# A minibinder against the Making large colonies protein

The starting design is a 74-residue minibinder that sits against the Making large colonies protein of Enterobacteriaceae. All structures and all changes in binding described here come from computation, and none has been checked by measurement.

Target: MVADSQPGHIDQIKQTNAGAVYRLIDQLGPVSRIDLSRFAQLAPASITKIVREMLEAHLVQETEIQDPGSRGRPAVGLMVETEAWHYLSVRISRGEIHLALRDLSSKLVVEEQLELALQHEQPFLSRVVEHIDRFLFAIKRSWNA

Starting design: DDDFIDVEKLFKMLIKLMKKKAKEQAKAYEENGKPPLNFRIIVEVDVDDGGKPKRARRIYLISSKGPEIELDEE

The two are predicted to dock like this:
């Protein structure tokens, strides 16, 4: 391939590897790094780096795995983290947006629905993003309380 | 016939915004000893302009550190 227009493929490959590892942990957890390397078909060093980043980001957590057949000492497995998330729902239809934020128990924290003019003078997407930014700023004050 | 929304551009702009917000909160969080804010973002786009309705739905996991993760659910 002679085209020079493919810079985004490298970024997508990185996201695909991390996504694949996360999905495996979600499906198979508790799961060891060794098993992740095998299932994802990634080198152990790659698994180590990806998992470290996910642990620091609180996307996954470590847990103890029973492994009575090998050495009698507990092994370390990985599970997805489910306790530190907020869910932002963004629904956009013609002339209208709906935003909802829910906490860890799916309890509605705050919700907003607005009509946005469909005039052609301003990019609609920029207005949507600015509104989401303002919505999240208001929530930030509540979080810091 | 102006398409209502460039969905790919929307997702790129939203991911950038949410990552910035997560990083800002993580700094405040470290100072206060609270867990970081992580976002599981569900974006639904309904196109309702008289033609065939279309819905684009994506789920992203966005945190202050680590990679952005797209979950491929329709």
């Amino acid at each position: 391939m002679v085209a020079d227009s493919q810079p985004g493929h490298i970024d997508q490959i990185k996201q695909t590897n991390a996504g694949a590892v996360y999905r495996l942990i979600d499906q198979l957890g508790p799961v060891s790094r060794i098993d992740l390397s095998r299932f994802a078909q990634l080198a152990p060093a790659s698994i180590t780096k990806i998992v470290r980043e996910m642990l620091e980001a609180h996307l996954v957590q470590e847990t103890e795995i029973q492994d009575p057949g090998s050495r009698g000492r507990p092994a370390v497995g990985l599970m997805v983290e489910t306790e530190a998330w907020h869910y932002l729902s963004v629904r956009i239809s013609r002339g209208e947006i709906h935003l909802a934020l829910r906490d860890l128990s799916s309890k509605l924290v705050v919700e907003e629905q607005l009509e946005l003019a469909l005039q052609h003078e301003q990019p609609f997407l920029s207005r949507v993003v600015e509104h989401i930014d303002r919505f999240l700023f208001a929530i930030k004050r509540s979080w810091n309380a | 016939d102006d398409d209502f929304i460039d969905v790919e551009k929307l997702f790129k702009m939203l991911i950038k915004l949410m990552k910035k917000k997560a990083k800002e909160q993580a700094k405040a969080y470290e100072e206060n000893g609270k867990p970081p804010l992580n976002f599981r973002i569900i974006v639904e786009v309904d196109v309702d302009d008289g033609g065939k309705p279309k819905r684009a739905r994506r789920i992203y996991l966005i945190s202050s550190k680590g990679p952005e993760i797209e979950l491929d659910e329709e």

The binder's first strand, from N38 to D46, pairs backbone to backbone with the target strand from H86 to I92. Its helix lays L10, M13, L14, L17 and M18 against a mostly hydrophobic target surface that includes L125, V129, I132 and L136, while binder K21 forms a salt bridge with target D133. Near the binder's N-terminus, F4 and I5 reach target F124. Toward the other end, L61, I69 and L71 gather around target Y22.

Each trial mutates the current lead, initially this design, and is compared with it.

## Trial 1: A56R

A56, in the binder's second strand, has no stable contact with the target. With arginine there, computed binding goes up, and A56R is carried forward. The arginine makes no lasting contact either, so any benefit is probably indirect. Elsewhere, binder Y29 gains a hydrogen bond to the backbone of target W143, while binder D46 loses its salt bridge to target R91.

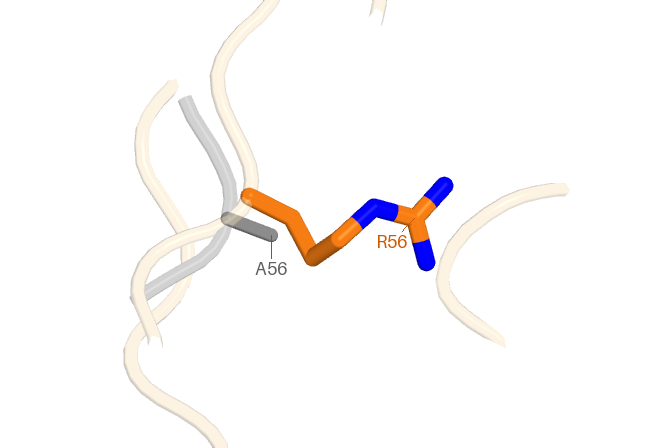
A56R, with no target residue near enough to draw; close-ups show the old side chain in gray, the new in orange and target residues in blue. Each close-up shows one of several predicted models, with close polar atoms joined by dashes; the discussion ignores those that don't recur across predictions.

## Trial 2: L17F and K21R

In the binder's helix, L17 rests on target I132 and D133, and K21 pairs with D133. Changing both is computed to be unfavorable. R21 keeps the salt bridge, but F17 trades target I132 for V129. The ring may fit less well than leucine, although the arginine could share the blame.

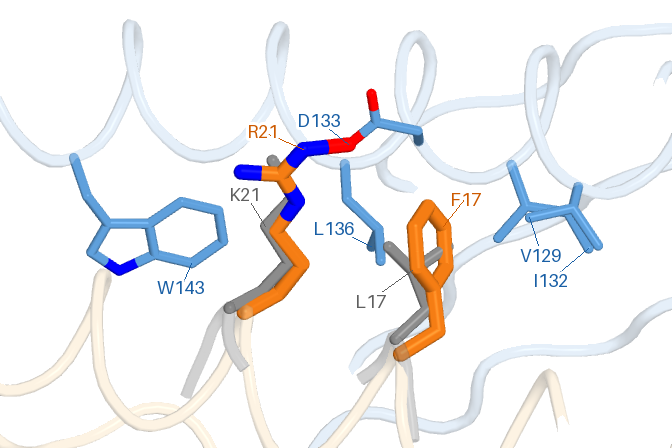
L17F and K21R with target V129, I132, D133, L136 and W143.

## Trial 3: L14F and I42V

Binder L14 touches target I132, and I42 pairs through its backbone with target L88 and V90. Computed binding goes down. V42 preserves the pairing and F14 adds target V90 and V128, yet binder Q25, Y29 and F39 all lose hold of target W143. Extra bulk under the helix may disturb that end of the interface, though neither mutation is tested alone.

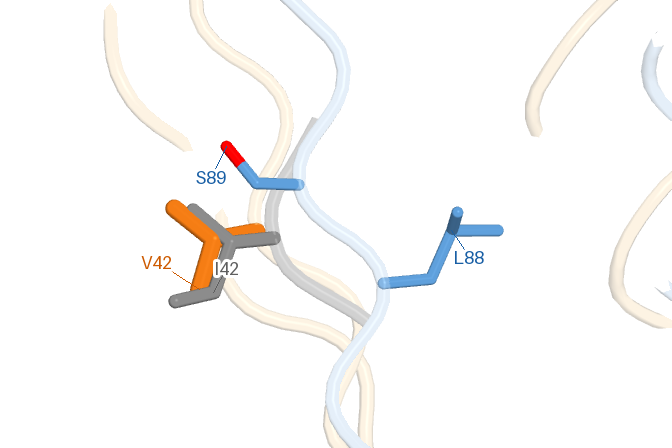
I42V beside target L88 and S89.

## Trial 4: N38K

N38 opens the binder's first strand, pairing with target H86, lying against W85 and hydrogen bonding to the backbone of A57 and H58. Lysine is computed to be favorable and joins the current lead. It keeps the H86 pairing, bonds to the backbone of target H58 and E83, and lies along H58, A84 and W85. Its length probably lets it pack while delivering its amine to backbone carbonyls. The binder's D46 also regains its salt bridge to target R91.

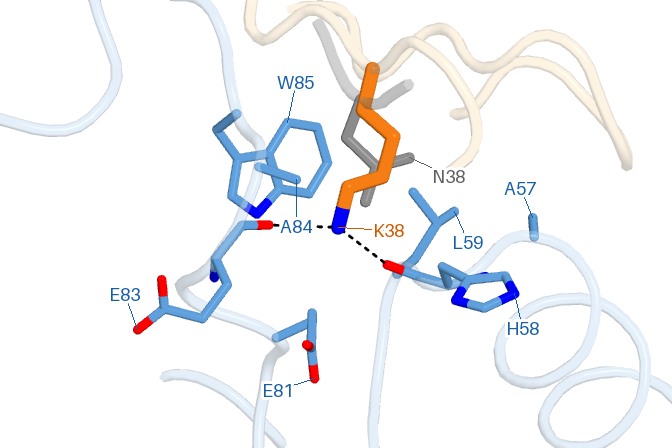
N38K among target A57, H58, L59, E81, E83, A84 and W85.

## Trial 5: S63A

S63, in a binder loop, hydrogen bonds to the backbone of target A57. Removing its hydroxyl sends computed binding down. Alanine makes no steady contact, and binder L10 and M18 lose target I92 and L88, respectively. The small polar anchor may help seat the whole binder.

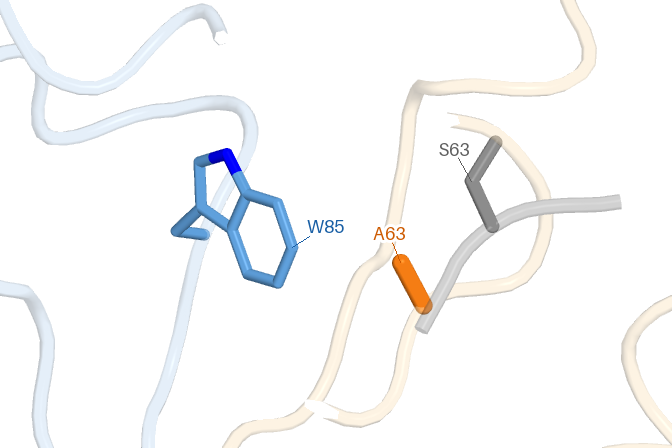
S63A near target W85, with the old binder laid onto the new pose.

## Trial 6: K21R and S63Y

Binder K21 pairs with target D133 and touches L136, while S63 holds the backbone of target A57. The combination is computed to be unfavorable. R21 retains the salt bridge and leans on target F137, but Y63 finds no partner. The pose shifts, drawing the binder's helix off target I92, I132 and L88. Losing the serine's bond is a plausible cause, as with S63A, though K21R may contribute.

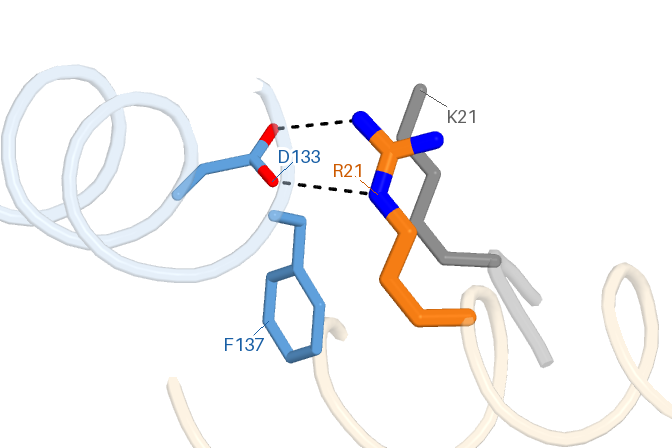
K21R with target D133 and F137, the old binder laid onto the new pose.

## Trial 7: K9M and P36T

K9, in the binder's helix, lies against target L125, and P36, in the loop before the first strand, against target H58. Computed binding drops sharply. Both replacements keep those partners, so the contacts do not explain the loss, and it cannot be assigned to either mutation.

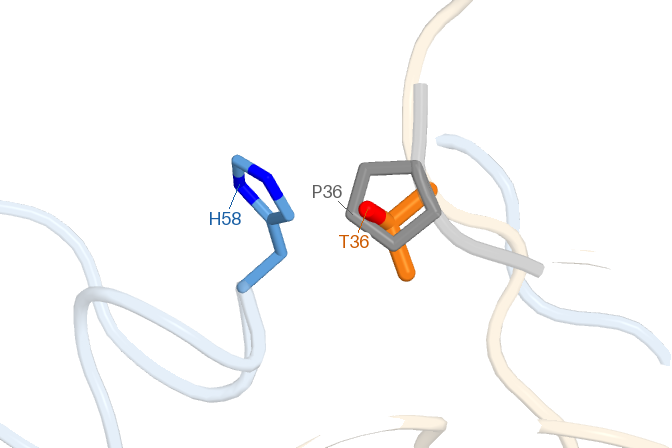
P36T beside target H58.

## Trial 8: R40E and V43P

Both positions lie in the binder's first strand. R40 pairs with target H86 and L88 and rests on W85 and Y87, while V43 touches target V90. The pair is computed to be strongly unfavorable, and no reliable pose emerges. Proline lacks an amide hydrogen and may deform the strand, but the charge reversal could also matter.

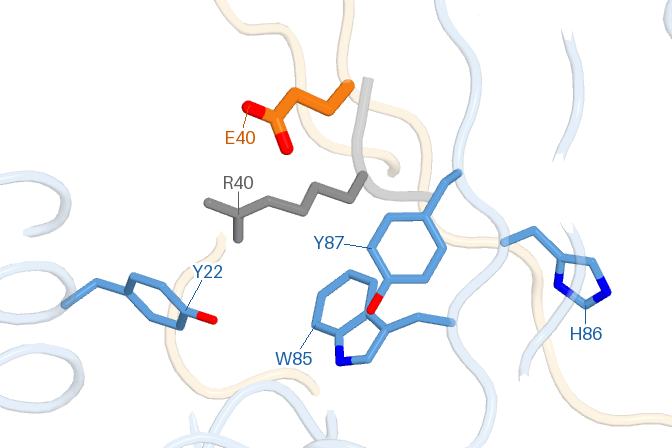
R40E with target Y22, W85, H86 and Y87, the variant laid onto the earlier design's pose.

## Trial 9: I5V

Binder I5, in the N-terminal loop, touches target F124 and L125. With valine, computed binding goes down. The residue no longer makes steady contact, suggesting that this hydrophobic patch needs isoleucine's extra reach.

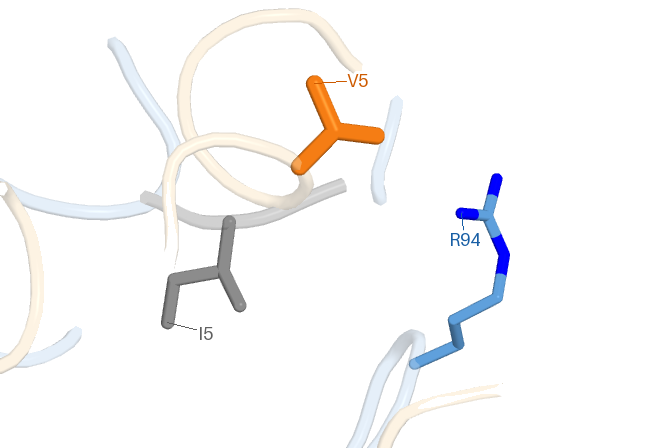
I5V near target R94, with the old binder laid onto the new pose.

## Trial 10: K9V

Binder K9, which lies on target L125, now changes alone. Valine is computed to be unfavorable. It still touches L125, but binder R40 and V43 lose target W85 and V90, respectively. Valine's poor fit in helices could matter, as could the lost charge, which K9M also removes.

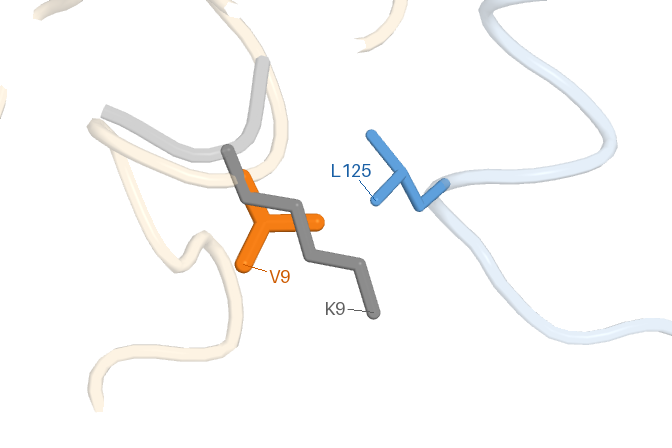
K9V against target L125.

## Trial 11: P36Q

Binder P36 rests on target H58. Computed binding falls when glutamine takes its place. That contact disappears and the pose shifts, with the binder's helix losing target I92, I132 and L88. Proline's rigidity may be what positions the loop leading into the paired strand.

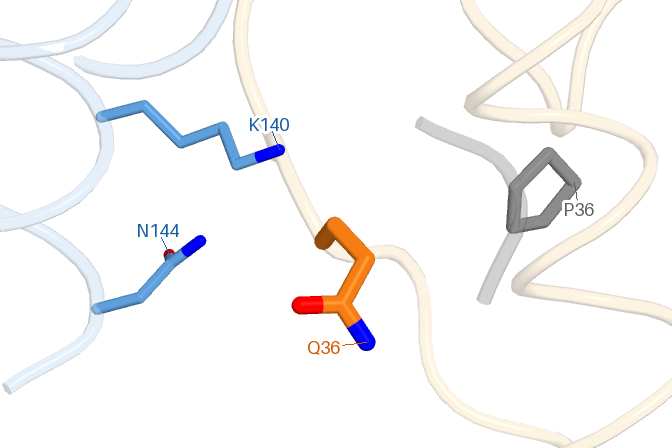
P36Q with target K140 and N144, the old binder laid onto the new pose.

## Trial 12: R40W

The side chain of binder R40 lies across target W85 and Y87. Tryptophan here is computed to be unfavorable. It keeps the strand pairing and Y87 but loses W85, and the salt bridge from binder D46 to target R91 goes too. A rigid ring may suit this aromatic surface less well than a flexible, charged chain.

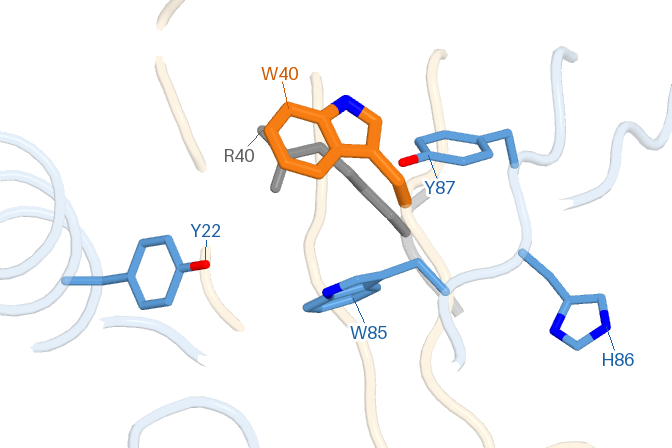
R40W with target Y22, W85, H86 and Y87.

## Trial 13: L10N and E44P

Binder L10 sits against target I92 and L125, and E44 pairs through its backbone with target V90 and I92. Computed binding goes down. In a shifted pose, N10 touches target F124 instead, and P44 contacts I92 without the backbone bonds. Either a polar group in the hydrophobic patch or the interrupted pairing could be responsible.

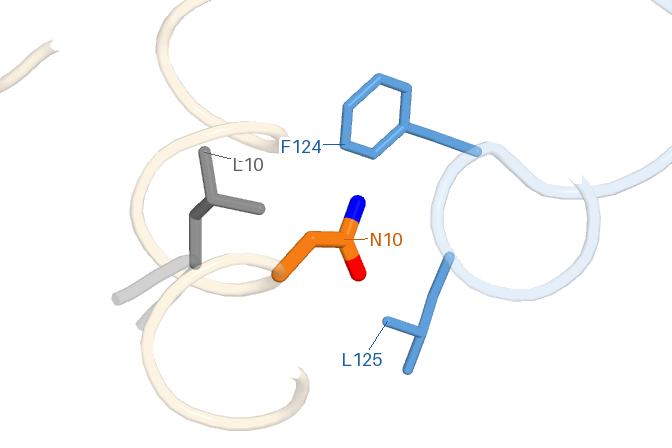
L10N with target F124 and L125, the old binder laid onto the new pose.

## Trial 14: A28S and E68V

Neither A28, in the binder's helix, nor E68, in a later loop, has a steady target contact. Together the mutations raise computed binding, and both enter the current lead. S28 grazes target N144, V68 settles on target I13, and binder K34 gains a hydrogen bond to the backbone of N144. Offering isoleucine a nonpolar neighbor in place of a carboxylate makes chemical sense, but the credit cannot be divided.

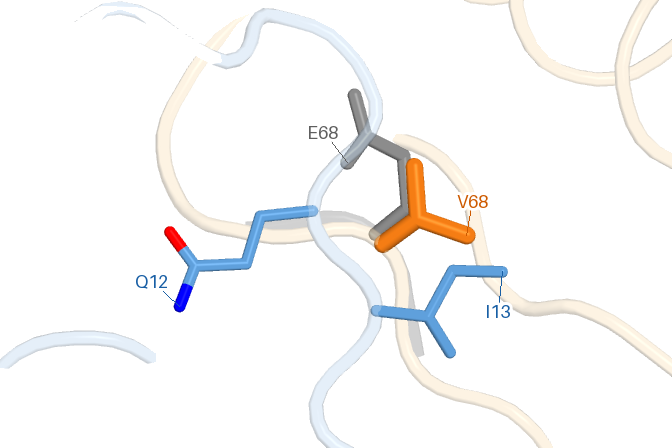
E68V beside target Q12 and I13.

## Trial 15: K38L and V43E

Binder K38 lies on target H58 and W85 and bonds to the backbone of E83, while V43 touches target V90. This pair is computed to be strongly unfavorable. L38 still packs but cannot make the side-chain hydrogen bond, and E43 only brushes V90. The pose shifts, and binder F4 loses target S93, R94 and L118. The missing amine and a charge placed against a hydrophobic residue are both plausible causes.

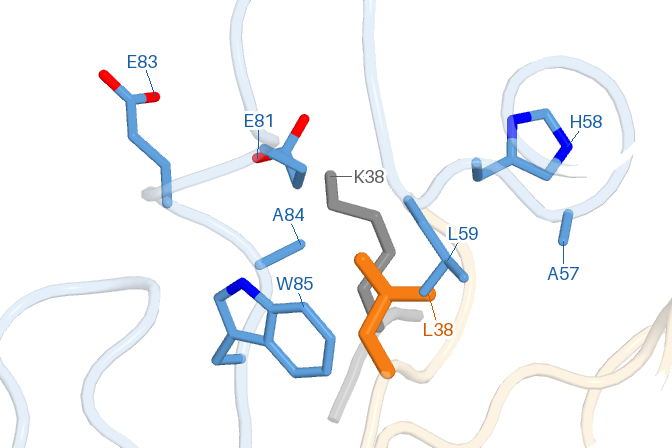
K38L among target A57, H58, L59, E81, E83, A84 and W85.

## Trial 16: D6N and P36S

In the binder's loops, D6 just reaches target L125 and P36 rests on target H58. Computed binding declines. N6 has no steady contact, and S36 only skims H58. This fits the idea that position 36 benefits from proline's rigidity, though D6N may play a part.

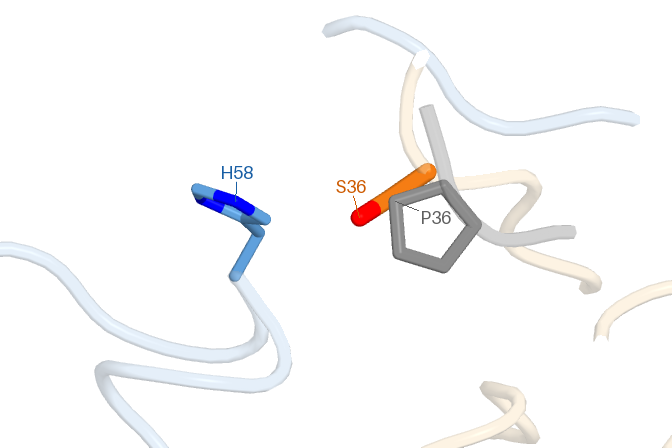
P36S beside target H58.

## Trial 17: E44D

Binder E44 pairs with target V90 and I92 through its backbone. Shortening it to aspartate leaves computed binding about level, and the current lead stays. D44 keeps the pairing and adds contact with target R91. The backbone appears to matter more here than side-chain length.

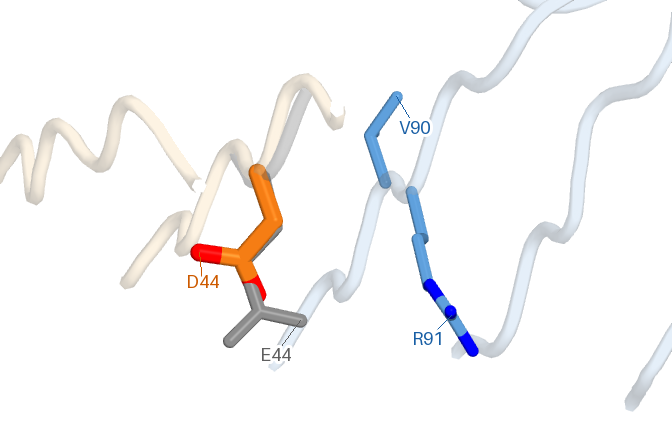
E44D with target V90 and R91.

## Trial 18: R40K

Binder R40 lies on target W85 and Y87, close to the like charge of target R23. Lysine is computed to be roughly neutral and is not kept. It preserves the pairing and Y87, giving up both W85 and the proximity to R23, effects that may cancel. Losing W85 is therefore unlikely to be the whole explanation for R40W.

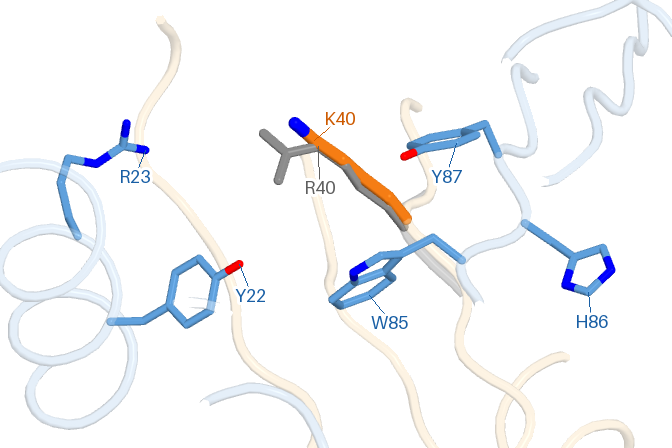
R40K with target Y22, R23, W85, H86 and Y87.

## Trial 19: D46L

In the current lead, binder D46 pairs with the backbone of target I92 and touches S93. Computed binding hardly moves with leucine, so the mutation is not adopted. L46 makes the same contacts, suggesting that the carboxylate is dispensable, in keeping with a salt bridge to target R91 that comes and goes between designs.

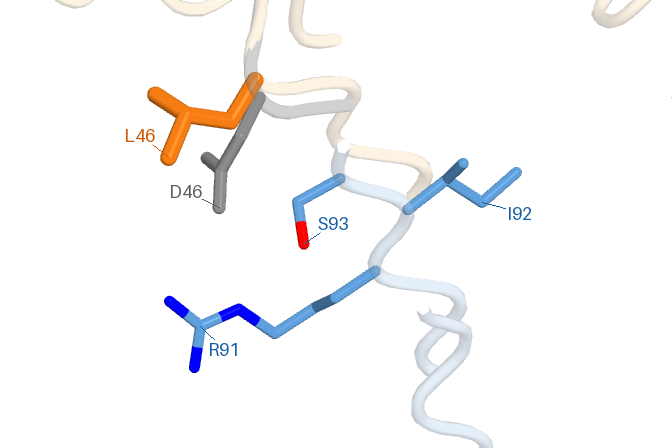
D46L with target R91, I92 and S93.

## What this target wants from a binder

The best design comes from trial 14 and carries A28S, N38K, A56R and E68V. Its computed binding is far above that of the starting design, and its interface is predicted with confidence.

Final design: DDDFIDVEKLFKMLIKLMKKKAKEQAKSYEENGKPPLKFRIIVEVDVDDGGKPKRRRRIYLISSKGPVIELDEE

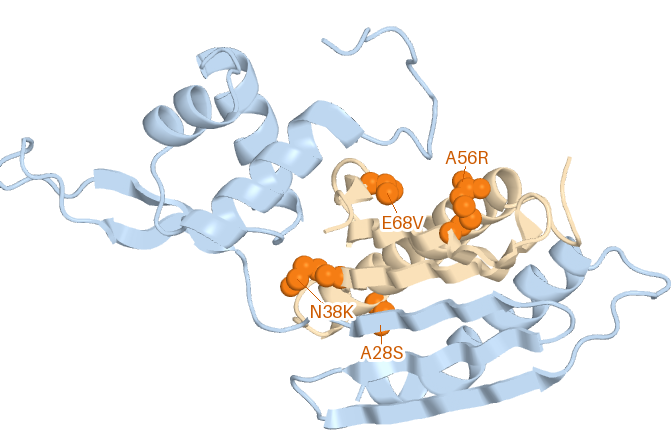
The final complex, with the target in pale blue, the binder in pale orange and side chains that differ from the start as orange spheres.

The predictions favor an unbroken binder strand, positions 38 to 46, paired with target H86 through I92. Along it, they prefer lysine at 38 to reach the backbone of target E83, a flexible positive side chain at 40, and valine at 43 against target V90. Position 44 tolerates either acidic residue, and 46 accepts leucine.

Over the target's hydrophobic surface from F124 to L136, the favored design keeps F4, I5 and aliphatic side chains at 10, 14 and 17, flanked by K9 and by K21, which pairs with target D133. Around the edges, the models favor binder P36 on target H58 and the S63 hydroxyl on the backbone of target A57. V68 against target I13 is supported only together with S28, and R56 seems to help without steady contact.

The predictions argue against shortening I5, replacing P36 or S63, and putting valine at 9 or tryptophan at 40. On the weaker evidence of paired mutations, they also discourage proline within the strand, polar or charged residues at 10 and 43, and phenylalanine at 14 or 17.